Minibinder variants against a DUF488 domain-containing protein

Target sequence: MAIEIRLERVEGCRKPPAGAFLVDGKWPRGLPRSALAAGHWLPRVMPTEELVAWMRLQPLRWSTFCDIYWADMSNNPARWKPLLDAMELGGLVLLHSGEADERSPVRALADFLLARYRERHAEGAEA

Starting binder sequence: SRREAEEDDRRFRRLFRRVELKVSVSLAIYIAHGLSILMDLAEEPPSPEKERRARRAARDLEELAKKVDPEDARDVLALARRLMRRVGRN

Backbone model:
């Protein structure tokens, strides 16, 4: 019923939780490639560098950052479908760089995925 | 006024969500940036620098509007003109 997304920092991580997805555009130093299952590195799911740079220039426009990011994701569902599928199987762990404060890119991703999960389950109940 | 600023923010968010679904991320960023500058300037006291920045943002939005559907372009520019009137009053 209640679904949770775990956000784990990748810094210093040598043995990530089983089934974790890495959502970082660059592979972190010190993480062996064998530490993740095949297909569990999703570098294209995070916001573009241009969008992040704009967010830093306009921090009071966080909602607009999210709108742009979420529109890009909506137009490219293949980027995040494996994450939604993992949520359907009972849980999702995202490995990410840096802090996961309220206005971080990985939080925006998590919010997007939760919204998609809720939509799927609301529509399924009506169908 | 405060009520007017809130109304313009709602207009921005509605319009931008519609436009962002139809354009590249880069174009969406530039349109959002131009409109955001005008909304911020509308809250600042008058100055020659404010006027210069507002006119530059308006000119940039005119060029950007050429890259979107005609209906969306009309609405982007209408909002920009509304914001420019607020900038000129403050």
């Amino acid at each position: 019923m209640a679904i949770e997304i775990r956000l784990e920092r990748v810094e210093g991580c040598r043995k990530p939780p089983a089934g974790a997805f890495l959502v970082d555009g660059k592979w972190p130093r010190g993480l062996p490639r064998s530490a993740l299952a095949a297909g569990h590195w999703l570098p294209r799911v995070m916001p573009t560098e241009e969008l992040v740079a704009w967010m830093r220039l306009q921090p009071l426009r966080w909602s607009t950052f999210c709108d742009i990011y979420w529109a890009d994701m909506s137009n490219n569902p293949a980027r995040w479908k494996p994450l939604l599928d993992a949520m359907e199987l009972g849980g999702l762990v995202l490995l990410h760089s840096g802090e996961a404060d309220e206005r971080s890119p990985v939080r925006a991703l998590a919010d997007f995925l939760l919204a998609r999960y809720r939509e799927r389950h609301a529509e399924g109940a009506e169908a | 006024s405060r009520r007017e600023a809130e109304e313009d923010d709602r207009r921005f968010r509605r319009l931008f969500r519609r436009v962002e679904l139809k354009v590249s991320v880069s174009l969406a960023i530039y349109i959002a940036h131009g409109l955001s500058i005008l909304m911020d300037l509308a809250e600042e006291p008058p100055s020659p620098e404010k006027e210069r920045r507002a006119r530059r943002a308006a000119r940039d939005l005119e060029e950007l509007a050429k890259k979107v559907d005609p209906e969306d372009a009309r609405d982007v520019l209408a909002l920009a003109r509304r914001l420019m009137r607020r900038v000129g009053r403050n």

All structures and outcomes described here were computed by prediction, and none was measured.

1. The first mutant combined p.Phe16Leu and p.Arg17Thr in binder helix 1 with p.Ile29Leu in helix 2. The starting binder had no reliable placement on the target, so the old residues had no assignable contacts. Given these edits, predicted binding dropped. The mutant could not be placed reliably either, leaving the drop unexplained.

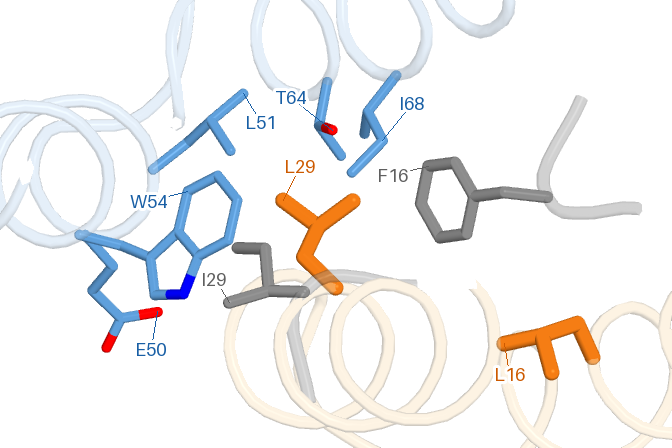
Binder edits p.Ile29Leu and p.Phe16Leu, with old side chains in gray, new ones in orange, and target Glu50, Leu51, Trp54, Thr64 and Ile68 in blue. Dashes in these pictures mark polar contacts in a single prediction; the discussion ignores those that don't recur across predictions.

2. The edits p.Phe16Met and p.Ile29Thr put a flexible side chain in helix 1 of the starting binder and a smaller, more polar one in helix 2. This mutant was expected to bind more weakly than the start. Neither had a dependable pose from which to infer a reason, and the start remained the parent sequence.

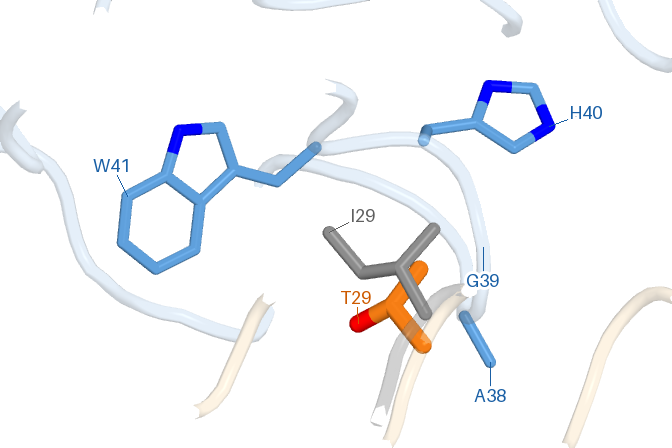
The p.Ile29Thr edit near target Ala38, Gly39, His40 and Trp41, with the old binder overlaid on the new pose.

3. Next, p.His33Ser and p.Asp40Gln changed two helix 2 residues whose contacts were likewise unknown. With both applied, modelled binding went up, and this mutant became the parent sequence. It took a defined pose in which binder Ser33 hydrogen-bonded to target Trp54, while binder Gln40 made no consistent contact. The smaller serine may have let the helix approach the indole ring, although neither edit was tested alone.

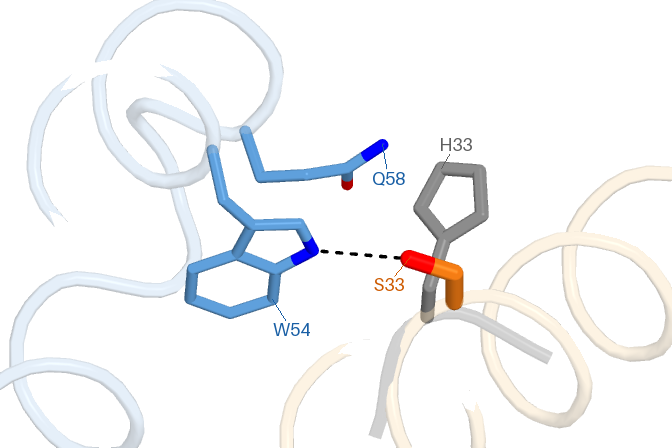
The p.His33Ser edit with target Trp54 and Gln58.

4. The single edit p.Ile29Thr shortened a side chain that lay against target Glu50, Leu51 and Trp54. The prediction was that binding was sharply down, and the pose became uncertain. This parent sequence probably depended on the nonpolar surface that isoleucine offered to the target's leucine and tryptophan.

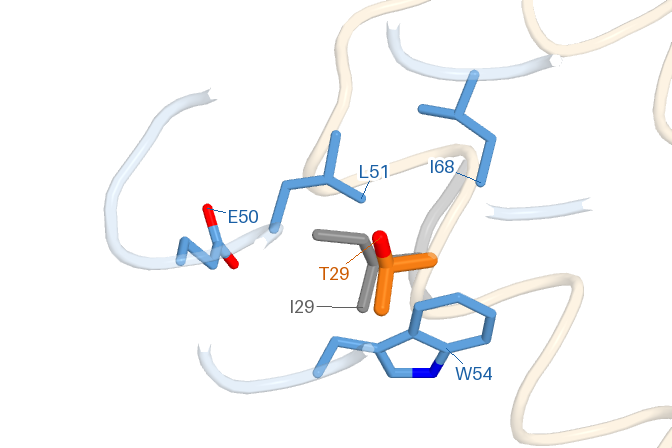
The p.Ile29Thr edit, overlaid on the parent pose, with target Glu50, Leu51, Trp54 and Ile68.

5. This mutant paired p.Ile29Lys, at the same patch, with p.Ser36Ala, further along helix 2 where serine grazed target Gln58 and Arg61. Carrying both, it was predicted to be a much weaker binder than the parent sequence. No trustworthy pose remained. A charge against target Leu51 and Trp54 was a plausible cause, but losing the serine hydroxyl may have contributed.

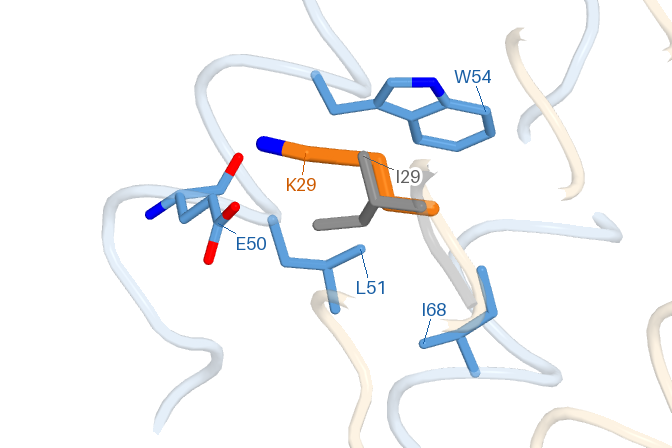
The p.Ile29Lys edit, overlaid on the parent pose, with target Glu50, Leu51, Trp54 and Ile68.

6. The edit p.Ala28Ile enlarged a helix 2 residue that rested on target Ile68. Computed binding fell steeply, and the binder lost its defined placement. The alanine methyl probably filled the available room, so that a branched side chain held the helices apart.

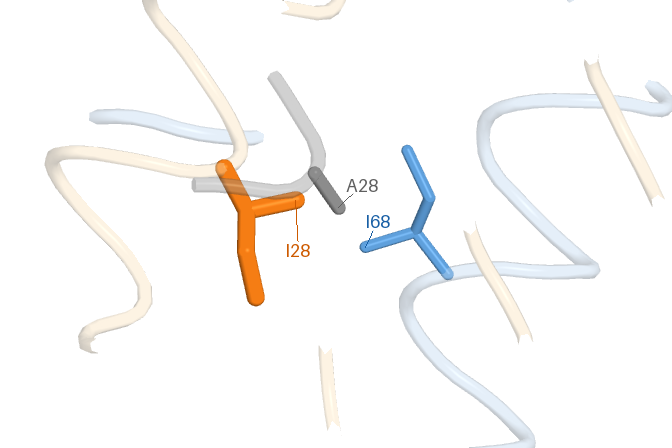
The p.Ala28Ile edit with target Ile68.

7. Here p.Phe16Met came with p.Ala58Val in helix 3 and p.Gly88Arg in helix 4. Of the old residues, only Phe16 consistently touched the target, at Thr64 and Ile68. The mutant was expected to bind more weakly than the parent sequence. None of the new residues held a contact, while binder Glu20 now hydrogen-bonded to the backbone of target Ile68 and pressed against the like-charged target Asp67. Lost aromatic packing and charge repulsion may both have mattered, and the other edits could not be excluded.

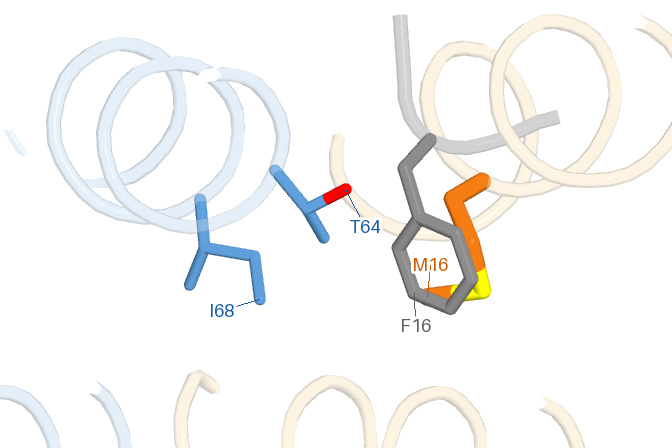
The p.Phe16Met edit with target Thr64 and Ile68.

8. In helix 2, p.Ala32Leu replaced an alanine that sat against target Trp54. With leucine there, predicted binding went down a long way, and no reliable pose was found. As at binder position 28, the likely reason was a fit too close to accept extra bulk, even hydrophobic bulk.

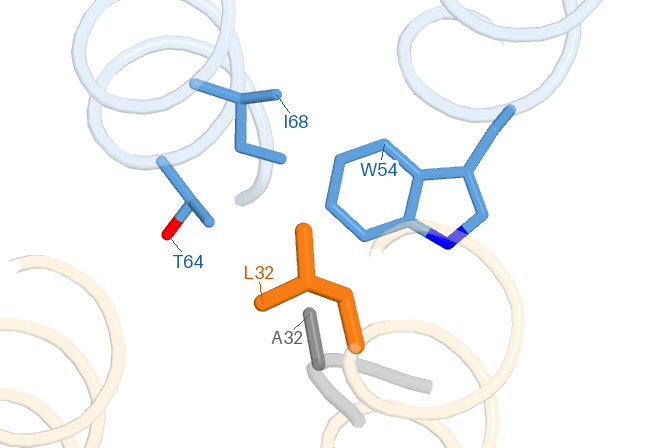
The p.Ala32Leu edit with target Trp54, Thr64 and Ile68.

9. This mutant carried p.Asp9Glu and p.Phe12Ala in helix 1 and p.Val68Leu in a binder loop. Binder Asp9 had formed a salt bridge with target Arg61, Phe12 had leaned on target Arg61 and Thr64, and the loop valine had no regular partner. The computed call was that binding was far down, with the pose unresolved. Removing the ring probably left a gap, and the longer acid may have shifted the salt bridge, but the effects were not separated.

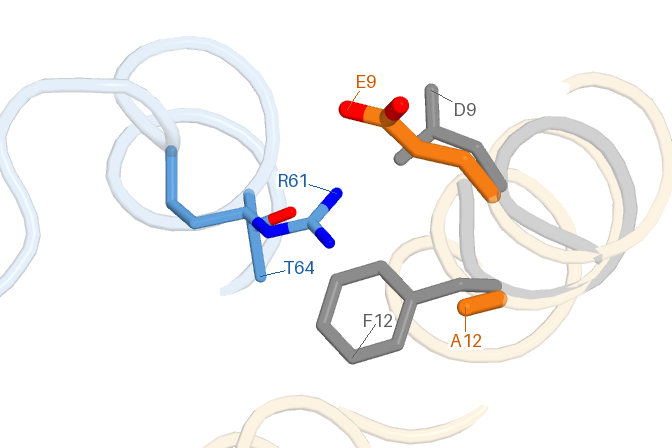
The p.Phe12Ala and p.Asp9Glu edits, overlaid on the parent pose, with target Arg61 and Thr64.

10. The edits p.Phe16Ile and p.Ser36Ala replaced the ring lying on target Thr64 and Ile68 and the serine brushing target Gln58 and Arg61. Carrying them, the binder was modelled as much weaker than the parent sequence and could not be placed with confidence. Isoleucine, shorter and branched near the backbone, may have fitted poorly. However, both mutants containing p.Ser36Ala fared badly, so that edit also remained suspect.

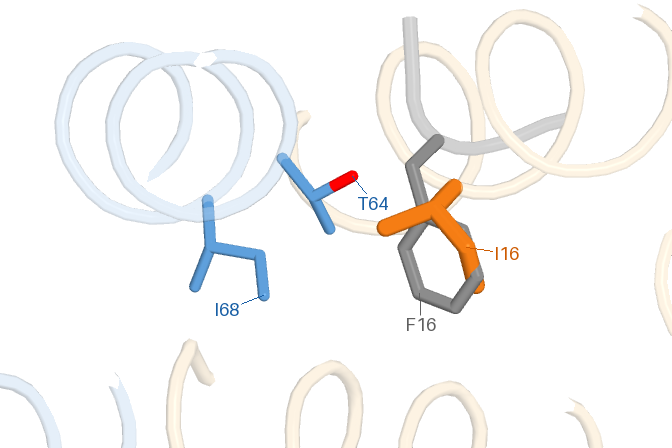
The p.Phe16Ile edit, overlaid on the parent pose, with target Thr64 and Ile68.

11. In helix 2, p.Tyr30Lys was combined with p.Gln40Asp, which restored the starting aspartate. The tyrosine had only skimmed target Glu50, and the glutamine had no lasting contact. Predicted binding rose, and both edits entered the parent sequence. Neither new residue held a steady contact, so direct interactions did not explain the gain, though lysine may have offered longer-range attraction to target Glu50.

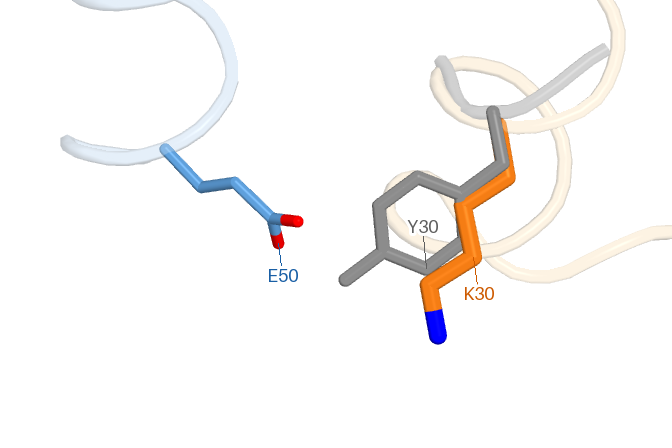
The p.Tyr30Lys edit with target Glu50.

12. Helix 2 then received p.Ser26Asn, p.Ala28Glu and p.Ile29Arg. The serine had lightly touched target Glu50, the alanine had met target Ile68, and the isoleucine had covered target Glu50, Leu51 and Trp54. This mutant was expected to bind far more weakly than the parent sequence. Its pose was uncertain, plausibly because large charged side chains were costly to bury against a close, largely nonpolar surface.

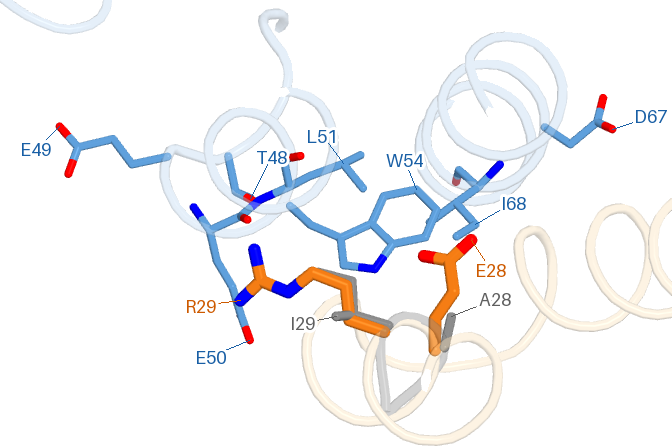
The p.Ile29Arg and p.Ala28Glu edits, overlaid on the parent pose, with target residues including Glu50, Leu51, Trp54, Asp67 and Ile68.

13. The edits p.Phe12Ser and p.Phe16Ile removed the rings that together covered target Arg61, Thr64 and Ile68, while p.Val25Leu lengthened a helix 2 residue set against target Leu51, Ile68 and Asp72. With all three applied, computed binding went down greatly, and no dependable placement survived. Lost packing from helix 1 and crowding at binder position 25 were both possible causes.

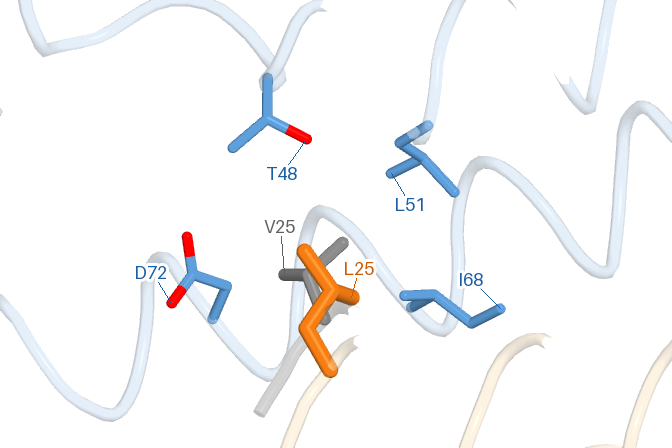
The p.Val25Leu edit with target Thr48, Leu51, Ile68 and Asp72.

14. In helix 1, p.Phe12Ile changed the ring resting on target Arg61 and Thr64, and p.Val19Ile changed a residue without a regular target contact. The prediction put binding sharply down, again without a settled pose. Every mutant lacking binder Phe12 had fared this way, suggesting that a flat ring suited the target arginine, although each also carried other edits.

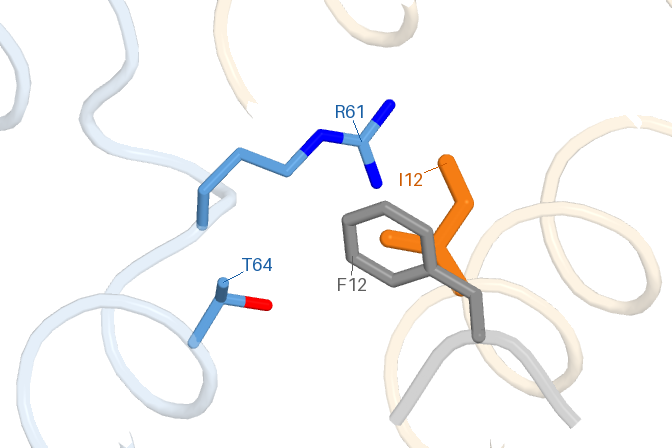
The p.Phe12Ile edit with target Arg61 and Thr64.

15. The single edit p.Glu20Ala removed a helix 1 acid that had no stable target contact in the parent sequence. Carrying it, the mutant was predicted to be a much stronger binder, and it became the parent sequence. Binder Ala20 lightly touched target Asp67 and Ala71. Target Asp67 also gained a salt bridge with binder Arg17 and packing from binder Phe16, and binder Leu21 reached target Ala71, while binder Phe12 left target Arg61. Removing bulk and negative charge near the target aspartate probably let helix 1 settle closer.

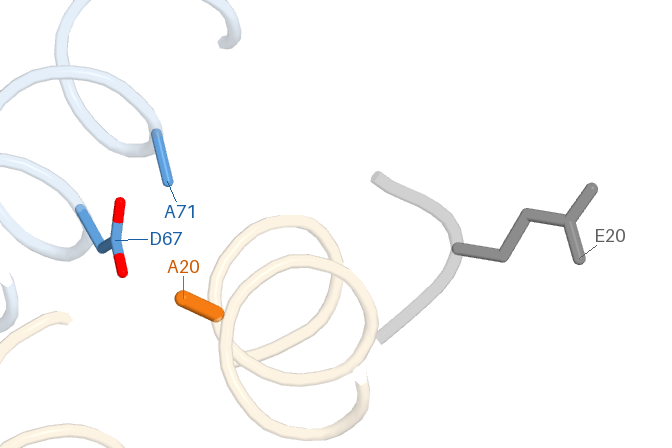
The p.Glu20Ala edit near target Asp67 and Ala71, with the old binder overlaid on the new pose.

16. This mutant combined p.Phe16Met, p.Ser26Gly and p.Ile29Thr. The phenylalanine had contacted target Thr64, Asp67 and Ile68, the serine had hydrogen-bonded to target Glu50, and the isoleucine had lain on target Glu50, Leu51 and Trp54. The mutant was expected to bind more tightly than the parent sequence, and its edits were kept. Met16 retained only target Thr64, Gly26 grazed target Glu50, and Thr29 retained target Glu50 and Leu51. Binder Phe12 gained target Trp54 and Arg61, and binder Ala20 gained target Ile68, which binder Val25 released. Binder Ser33 lost its hydrogen bond to target Trp54. This repacking may explain why Met16 and Thr29, seen earlier only in poorer mutants, were acceptable here, but no single edit could be credited.

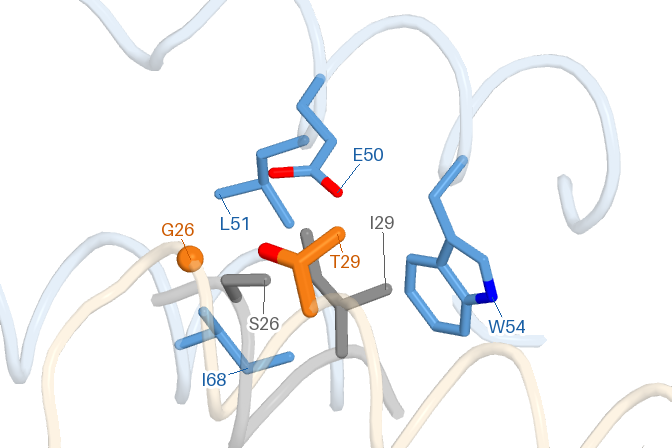
The p.Ile29Thr and p.Ser26Gly edits with target Glu50, Leu51, Trp54 and Ile68.

Mutant 16 was the best design overall, with a confidently modelled interface and far better predicted binding than the start. It carried p.Phe16Met, p.Glu20Ala, p.Ser26Gly, p.Ile29Thr, p.Tyr30Lys and p.His33Ser.

Final binder sequence: SRREAEEDDRRFRRLMRRVALKVSVGLATKIASGLSILMDLAEEPPSPEKERRARRAARDLEELAKKVDPEDARDVLALARRLMRRVGRN

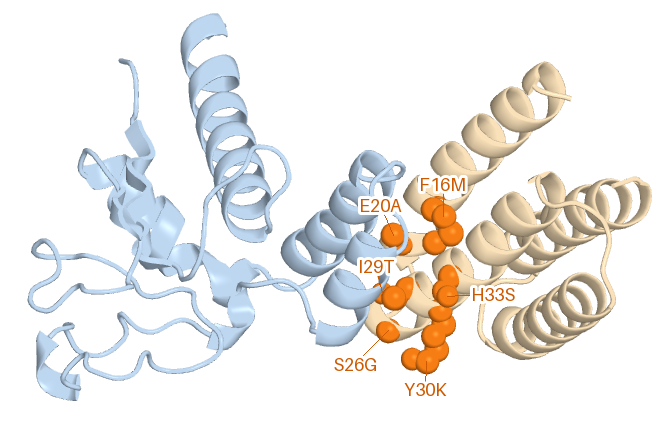
The whole final complex, with the target in pale blue, the binder in pale orange, and side chains that differ from the start as orange spheres.

The predictions favored a binder whose first two helices lay close against target Leu51, Trp54, Thr64 and Ile68. On the binder, that meant an aromatic ring at position 12, alanine at 20, 28 and 32, and probably a small residue at 33, with Leu21 and Val25 meeting target Ala71 and Asp72. Complementary charges surrounded this core in the final model: binder Asp9 and Asp40 paired with target Arg61, binder Arg17 with target Asp67, and binder Lys30 with target Glu50. Binder Ser36 and Asp40 hydrogen-bonded to target Trp54 and Gln58, respectively, and binder Met39 rested on target Arg61.

Binder positions 16 and 29 depended on context. Phenylalanine and isoleucine were preferred in the earlier parent sequences, and methionine and threonine were accepted only in a binder that also had Ala20, Gly26 and Lys30. The clearest things to avoid, each isolated by a single edit, were glutamate at 20 and added bulk at 28 or 32. On the weaker evidence of combined edits, the predictions also disfavored charge at 28 or 29 and loss of the ring at 12.